Redesigning a minibinder against an actinomycete NUDIX hydrolase

The surface covered by the binder, on a NUDIX hydrolase from Actinomycetes, consisted of a helix with exposed nonpolar side chains, the turn leading into it, a proline-rich loop and a neighboring polar patch. The binder was a helical protein of 71 residues. None of its versions was made or assayed; all structures and outcomes were computed.

Target sequence: MSGDPVDRVRRAAVRIAALAQDGLTYAVGDATKDYDAARYRELTELAADLLAAVSTSPREVLRAVLDTDVGYATPKVDVRAGVLDGRERFLLLRERSDGAWSLPGGWVDPGDRPAEAAVREVREETGYPVEVVKVVGVWERDARGKQPPMPVSVFHLYFLCRVVGERGRPEELETLDVGWFGLDELPELSRQRISRWELERLLAHHRDPALPTEWD

Starting binder sequence: MKEFVAVFKKVYERSENGELDDEEKKKLPFNDALKLDLKLAVAALEKDDPLFEKYAKKFLDHVRENVFQPR

Folding the sequences together gives this model.
């Protein structure tokens, strides 16, 4: 996957757009840098051209995504909560967006602490109160083969969690269904959000919490 | 965010107005859930709803997950 020409072009375009965003962040509002700002805007257009060359999606929608961030460009951060019960089953939810199953989780907002975000996402999406046991791993999303690849860089933070109380009312309308599944009875997993591989790593850490945190 | 939603509103309206054939519509990175998210964000924009940013962010998050379709 990392050697795939389409993926190499996509990753290069993402990096070019990020550098242009960084340049614009420091050039905008400084009249002595008007030429630099124009060059950075041109780089953003070239990044959109590269994405369009390796995507079937129209250039205009790809380009629009590149304008949705400001400031110094950093990877987006997403948390995933591996909530296991005493029978080694995972708490999964089915999302309206693709009708497939994944772990509770979501984007970390500025001002959030990552573990608190994971706990909040589980409660809001499933109604379960949980606590974090440990960090299992930190991995780059697209390096783990999620489909389709994203035009932004994303780090996934995986937490092992356990239930600490009675289930309350879910608050998230995007959740269609919630269930507990063992590895031998997994439902259709969201290719965008999770694979069996991450679940296997979570189970390993559930069985042996002394395992060191993993990273790529 | 308003400009981002407006781009997608324009693309969606072209699809619904018969300006795109079936092949062109297949290239759009929309599923039914994305179309609903867009409709909610557009409605909030047009009504000057103070929750517009919340709806637009949800739409953006789902677009980011789907918009790049490898050739």
């Amino acid at each position: 996957m990392s050697g795939d020409p389409v993926d190499r072009v996509r990753r290069a375009a993402v990096r070019i757009a990020a550098l242009a965003q960084d340049g614009l962040t420091y050039a905008v509002g400084d009249a002595t840098k008007d030429y630099d700002a124009a060059r950075y805007r041109e780089l953003t257009e070239l990044a959109a051209d590269l994405l369009a060359a390796v995507s079937t999606s129209p250039r205009e929608v790809l380009r629009a995504v590149l304008d949705t961030d400001v400031g110094y460009a950093t990877p987006k951060v997403d948390v995933r909560a591996g909530v296991l019960d005493g029978r080694e089953r995972f708490l999964l939810l089915r999302e309206r967006s693709d009708g497939a199953w994944s772990l509770p989780g979501g984007w970390v907002d500025p001002g959030d602490r990552p573990a608190e975000a994971a706990v909040r996402e589980v409660r809001e999406e499933t109604g379960y109160p949980v606590e974090v046991v440990k960090v299992v791993g930190v991995w780059e999303r697209d390096a783990r083969g999620k489909q389709p690849p994203m035009p932004v860089s994303v780090f996934h933070l995986y937490f092992l969690c356990r239930v600490v109380g009675e289930r309350g009312r879910p608050e998230e309308l995007e959740t269609l269904d919630v269930g507990w599944f063992g590895l031998d009875e997994l439902p259709e997993l969201s290719r965008q959000r999770i694979s069996r591989w991450e679940l296997e790593r979570l189970l390993a850490h559930h069985r042996d919490p002394a395992l060191p945190t993993e990273w790529d | 965010m308003k400009e981002f939603v407006a781009v997608f509103k324009k693309v969606y309206e072209r699809s619904e107005n018969g300006e795109l054939d079936d092949e062109e519509k297949k290239k759009l990175p929309f599923n039914d859930a994305l179309k609903l998210d867009l409709k909610l964000a557009v409605a909030a924009l047009e009504k000057d709803d103070p929750l517009f940013e919340k709806y637009a962010k949800k739409f953006l998050d789902h677009v980011r997950e789907n918009v790049f379709q490898p050739r």

In the starting model, the binder's first helix lay against target E60, V61, A64, V65 and T68. Its third and fourth helices faced the patch around target S97, W107 and E174, and its tail ran between the target's S55 turn and P149 loop. Each candidate was built from the best design so far, the incumbent, and compared with it. All changes were in the binder.

1. Taken on its own, Q69->Y was predicted to disfavor binding strongly. In the binder's tail, Q69 had made backbone hydrogen bonds to target S55 and T56. Tyrosine has the same backbone groups, yet the candidate could not be placed reliably on the target. The bulky ring may have been hard to accommodate while keeping those groups aligned. The starting design remained the incumbent.

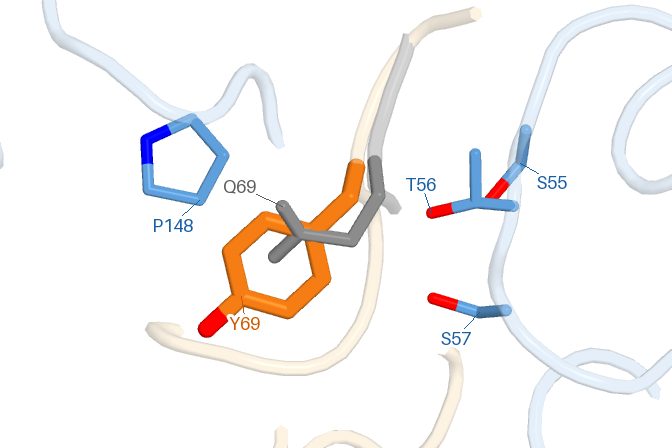
Q69->Y beside target S55, T56, S57 and P148, with the old side chain in gray, the new one in orange and target residues in blue. These views use one predicted model apiece and draw its polar contacts as dashes; the description keeps to bonds found in a majority of the models.

2. Against the target, F4->M/Q69->L/P70->N made for a far worse predicted binder. Binder F4 had rested on target A64, V65 and T68, Q69 had bonded to the turn, and P70 had lain against target P149. No dependable binding arrangement emerged. Losing an aromatic ring or loosening a proline-stiffened tail could each have contributed, and the set was discarded.

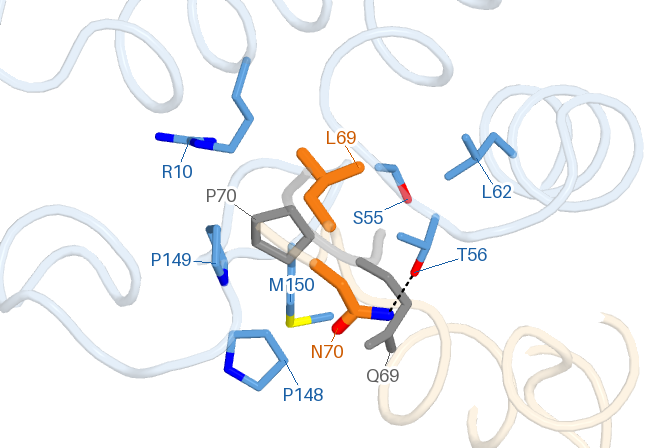
Q69->L and P70->N near target S55, T56, P148 and P149.

3. Checked by computation, A33->E looked like an upgrade. On the binder's third helix, alanine had touched target S97, whereas glutamate also reached target E174. Binder E65 gained a hydrogen bond to target W107, although binder P29, N31 and K58 lost contacts. Neighboring carboxylates ordinarily repel, so the added packing and the adjustments elsewhere presumably outweighed that cost. This candidate became the incumbent.

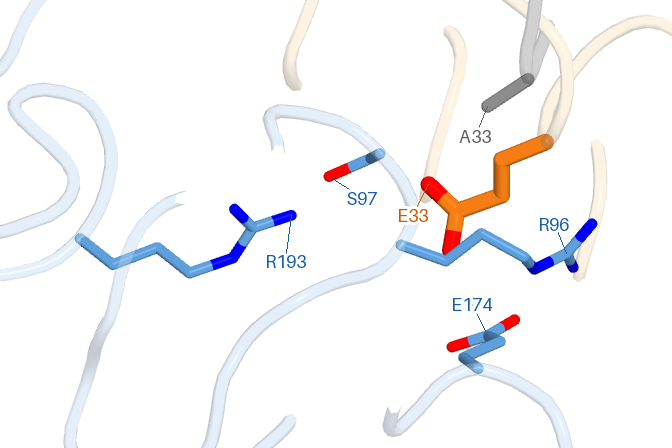
A33->E with target R96, S97, E174 and R193.

4. After Q69->M, predicted binding was worse than that of the incumbent. Methionine preserved the backbone hydrogen bonds to target S55 and T56 and added one to S57, while binder K27 settled against target T56. However, binder E65 lost its bond to target W107. Local gains thus did not guarantee a better interface overall, and glutamine was retained.

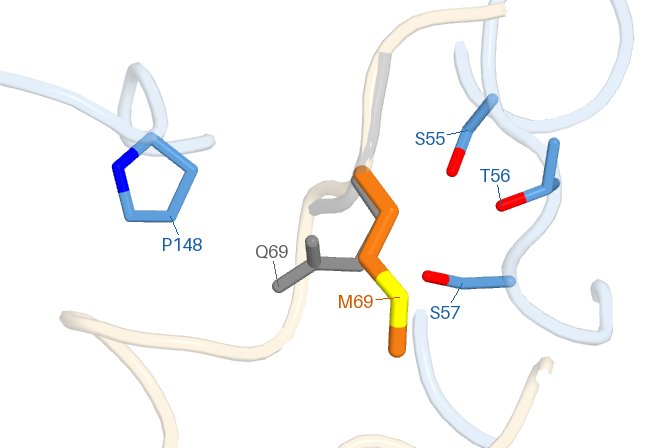
Q69->M alongside target S55, T56, S57 and P148.

5. In essence, K27->E/K35->L/D61->N pushed predicted binding downward. Binder loop position 27 went from grazing the turn to resting on target T56, position 35 made no lasting contact in either form, and position 61 stayed against target W107. Elsewhere, binder R71 gained contact with target T56, and binder V11 parted from target V61. These small shifts did not clearly explain the decline. The incumbent stood.

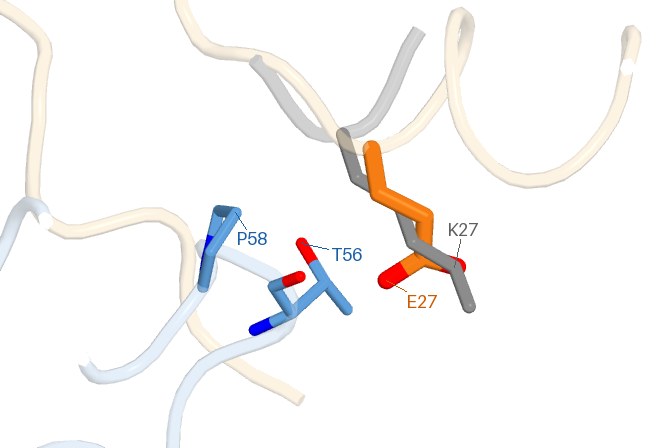
K27->E near target T56 and P58.

6. Taken together, E33->A/D37->E/L45->E appeared in the calculations to disfavor binding strongly. All lay on the binder's third helix. The first undid the earlier gain, the second lengthened an acidic side chain already near target E174, and the third put charge at a position without steady target contact. Repulsion or a disturbed binder fold might explain why no convincing complex formed. The candidate was dropped.

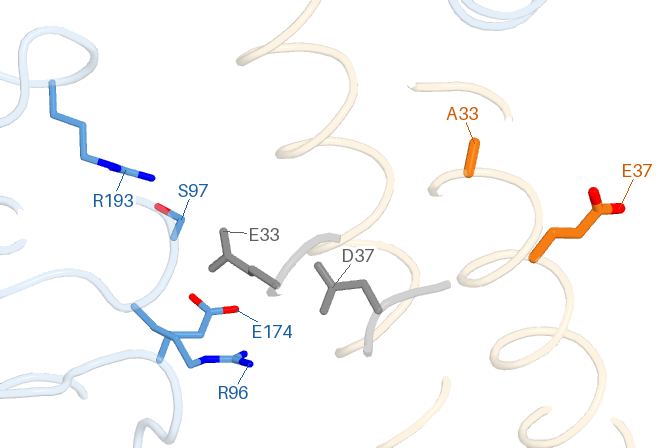
D37->E and E33->A, superimposed on the earlier design's pose, with target R96, S97, E174 and R193.

7. Against the target, K9->E/E33->A/L45->Y gave a much poorer modelled binder, with no settled position. Of these binder residues, only E33 had consistently touched the target, at S97 and E174. Since the starting design had docked with alanine there, the other changes probably added to the damage, perhaps through the binder's own structure. None was kept.

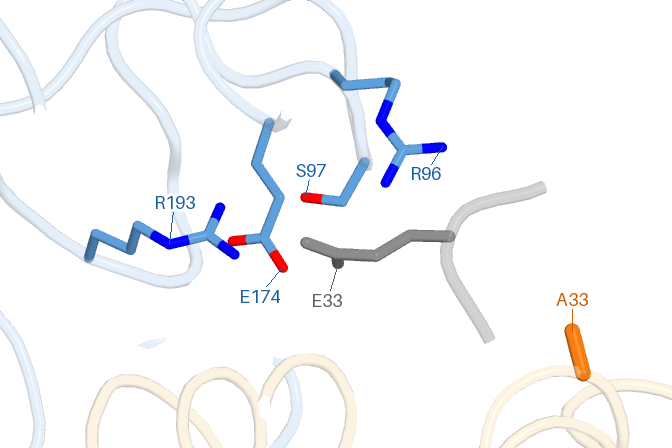
E33->A, overlaid on the earlier design's pose, near target S97 and E174.

8. Checked by computation, L28->K looked like a large downgrade. The leucine, in a binder loop, had covered target P58, and with lysine the placement of the binder became uncertain. A proline ring offers a nonpolar surface and no partner for a charge, which plausibly made leucine the better match. Leucine stayed.

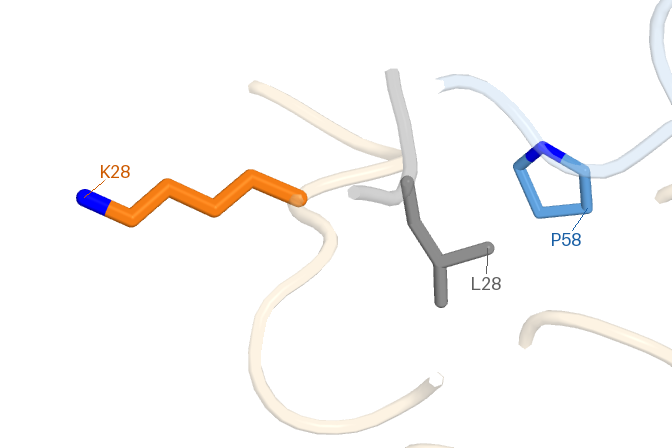
L28->K, laid onto the earlier design's pose, beside target P58.

9. After L36->W/H62->Q/F68->L, expected binding was far below that of the incumbent, and the complex was poorly defined. Binder L36 had made no regular contact and H62 had only brushed target E174, but F68 had nestled among target R10, L51, V54, S55 and P149. Underfilling that pocket with leucine was the likeliest cause, although it was not tested alone. The incumbent was unchanged.

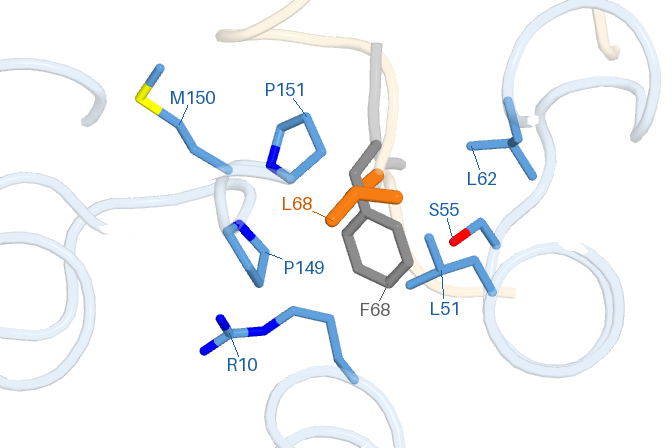
F68->L among target R10, L51, S55, L62 and P149.

10. Overall, R14->H/L60->F/F68->W drove predicted binding sharply downward. Binder R14 had formed a salt bridge with target E60, which a shorter, mostly neutral histidine would struggle to preserve. The other changes enlarged the side chains facing target T68 and the pocket beside target L51. With no trustworthy model of the complex, lost charge pairing could not be separated from crowding. All were rejected.

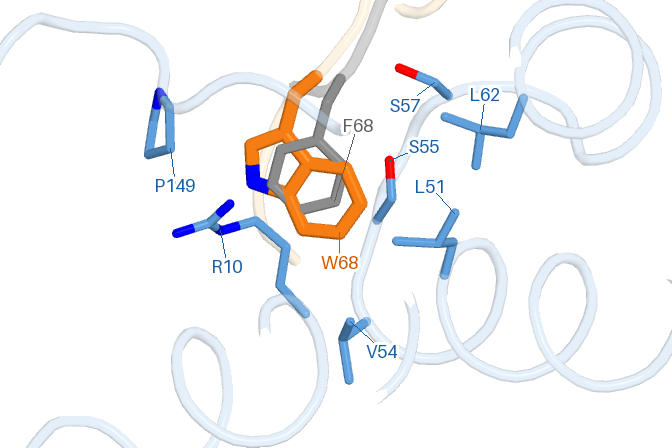
F68->W among target R10, L51, V54, S55 and P149.

11. Taken as a set, K27->Y/D61->N/H62->N was predicted to disfavor binding. Binder Y27 leaned on target T56, N61 remained against target W107, and N62 lost the histidine's faint contact with target E174. Binder K58 and N66 gained contacts with target E174 and Q192, respectively, while binder R64 left target V152. This mixed exchange pointed to no single cause, and the incumbent was kept.

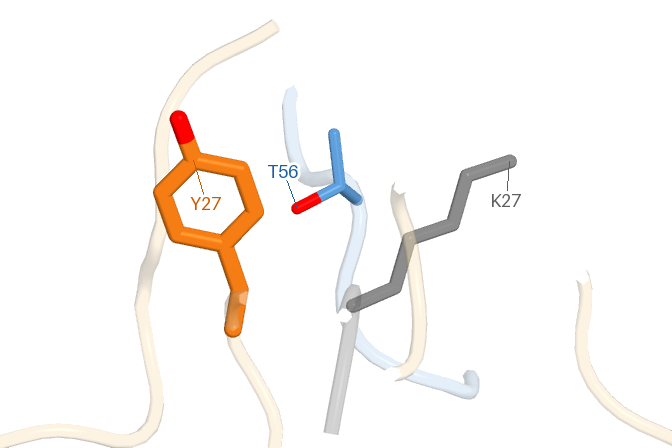
K27->Y beside target T56, with the old binder superimposed on the new pose.

12. Against the target, P70->L made for a far weaker binder in the model. Proline had sat against target P149, whereas leucine only skimmed target V6, R10 and T56. Binder V67 lost its packing on target V61 and V65, and new contacts, including binder F68 with target V14, did not compensate. Because proline restricts the backbone, it probably helped to position the neighboring tail residues as well. It was retained.

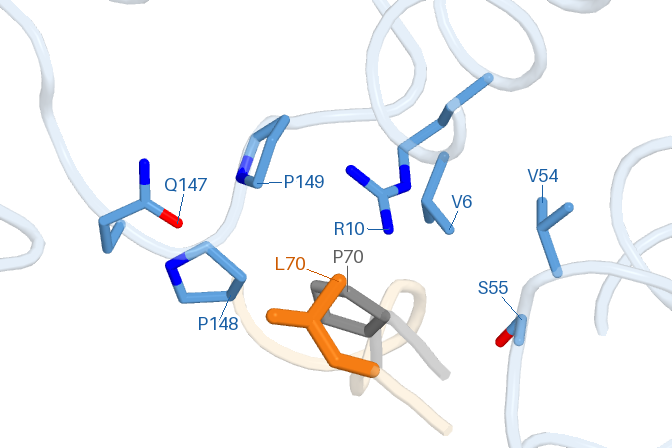
P70->L with target V6, R10, S55 and P149.

13. Checked by computation, F8->I looked like a downgrade. Both side chains reached target V61 from the binder's first helix, but with isoleucine, binder E65 lost contact with target M150 and binder V67 with target V65. The beta-branched residue may have altered how the helix sat, with effects farther along the interface. The change was not adopted.

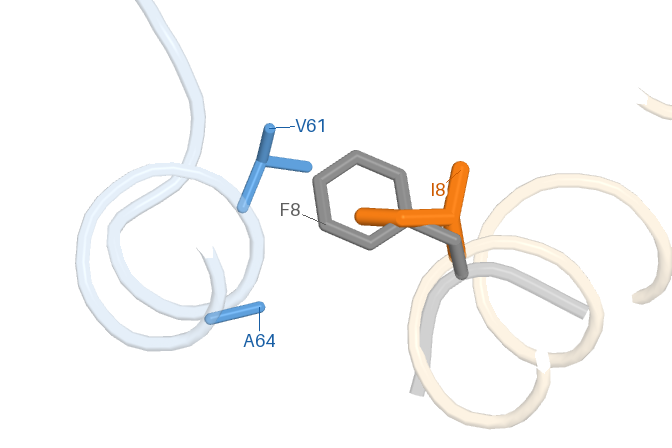
F8->I facing target V61 and A64.

14. After E33->A/R64->G/N66->I, computed binding was much worse than that of the incumbent, and no reliable docking was found. Binder R64 had supplied a hydrogen bond to target T68, a salt bridge to D69 and packing on V152, while binder N66 had scarcely met target Q192. Glycine removed the arginine side chain and may also have weakened the fourth helix, though its effect was confounded with the other changes. The candidate was set aside.

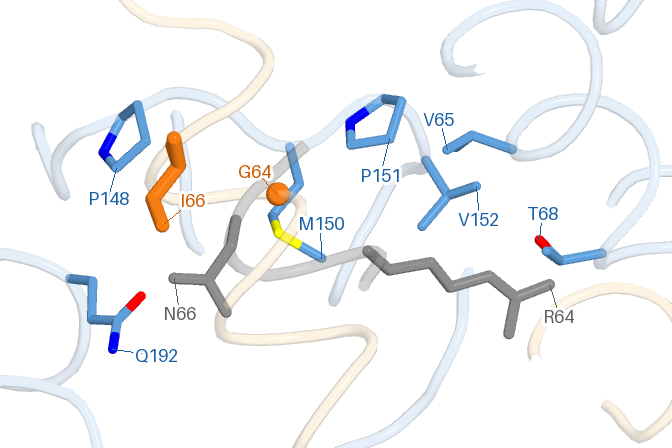
R64->G and N66->I near target T68, M150, V152 and Q192.

15. On balance, K25->D/L40->K/D61->N pushed predicted binding upward. Binder D25 lightly touched target T56, K40 had no stable partner, and N61 stayed on target W107. The clearer gains lay at unchanged residues: binder L20 met target P58, and binder K26 donated hydrogen bonds to the backbone of target A52 and S55, while binder R71 released A52. Better seating of the loop around K26 was a reasonable inference, but no single change could be credited. All three entered the new incumbent.

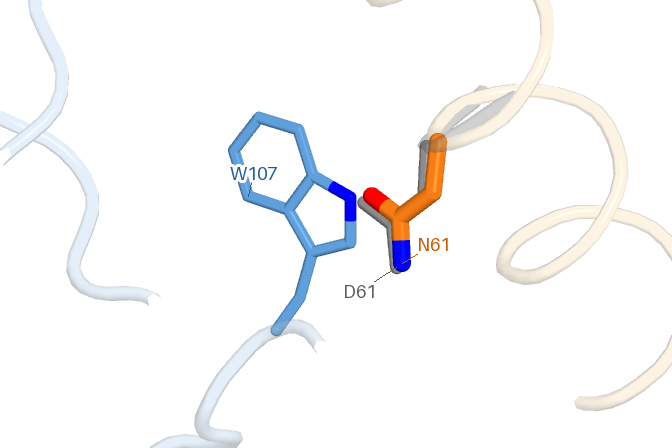
D61->N against target W107.

16. Taken together, F8->A/K27->E/L45->E appeared to favor binding in the model. Binder position 8 gave up its contact with target V61, E27 kept the existing backbone-to-backbone hydrogen bond with target T56, and position 45 still had no steady contact. Binder V11 shifted from target V61 to P58, and binder V67 lost target V65. The smaller alanine may have let the first helix resettle, but the contacts did not fully explain the gain. The candidate became the incumbent, although K27->E and L45->E had each appeared in a rejected set.

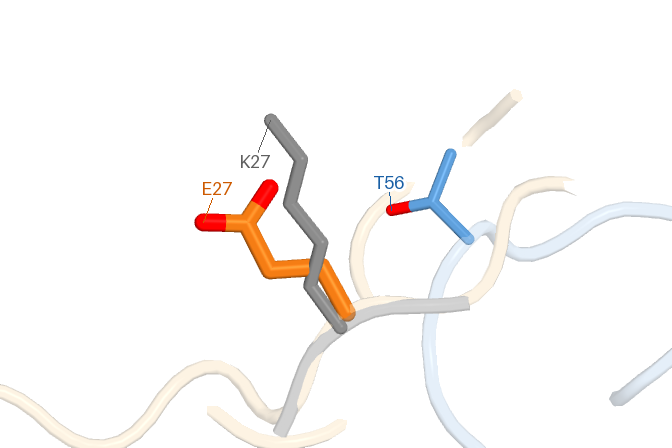
K27->E next to target T56.

17. Against the target, F4->S/F30->Y/V67->T yielded a far worse predicted binder, whose orientation was unresolved. Binder F4 had covered target A64, V65 and T68, V67 had fitted against target V61, L62 and P151, and F30 had made only glancing contact with target V61. Introducing hydroxyl groups at two largely nonpolar contacts was the probable difficulty. The changes were discarded.

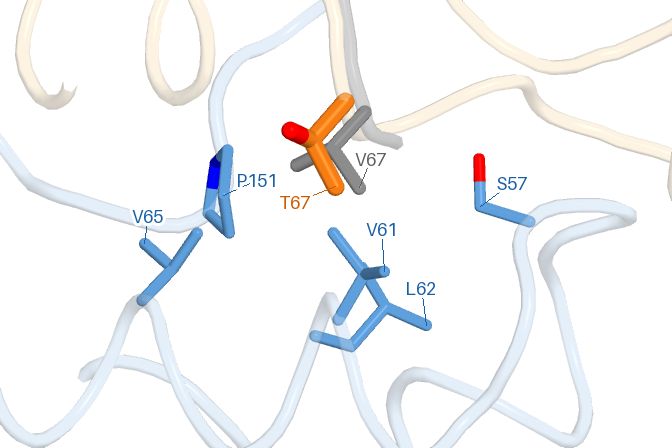
V67->T among target S57, V61, L62, V65 and P151.

The best design was candidate 16, which carried F8->A/K25->D/K27->E/A33->E/L40->K/L45->E/D61->N. It was predicted to bind far better than the starting design, and its interface was modelled with confidence.

Final binder sequence: MKEFVAVAKKVYERSENGELDDEEDKELPFNDELKLDLKKAVAAEEKDDPLFEKYAKKFLNHVRENVFQPR

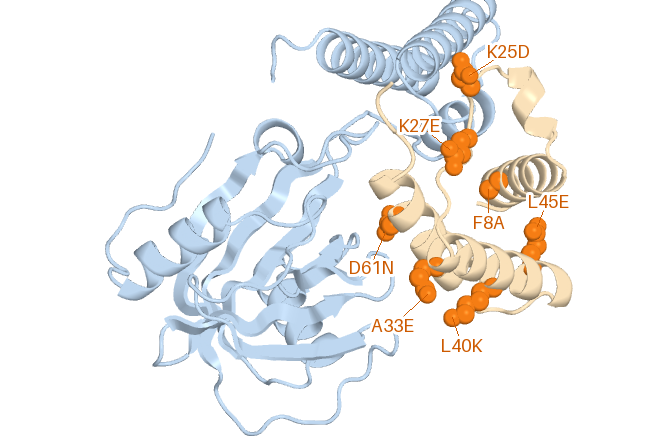
The final complex, with the target in pale blue, the binder in pale orange and side chains that differ from the start as orange spheres.

The predictions favored a binder whose tail combined nonpolar packing with backbone hydrogen bonds to the target's turn from V54 to S57. That meant a small hydrophobic residue at binder position 67, phenylalanine at 68, glutamine at 69 and proline at 70, with R71 bonding to the target backbone. Beyond the tail, they favored leucine at 28 over target P58, an aromatic ring at 4 on the target helix, and arginine at 64 beside target T68. Single changes supported the preferences at 28, 69 and 70; the others rested on contacts and combined changes.

Around this core, the favored design placed binder K26 and E27 against the backbone of the turn, glutamate at 33 by target S97, and N61 and E65 by target W107. It also matched charges, pairing binder K10 and R14 with target E60, binder K40 and K58 with the acidic patch at target E174, and binder E65 with target R193. The predictions argued against lysine at 28, isoleucine at 8, tyrosine or methionine at 69 and leucine at 70, and, less directly, against resizing F68 or making positions 4 and 67 polar.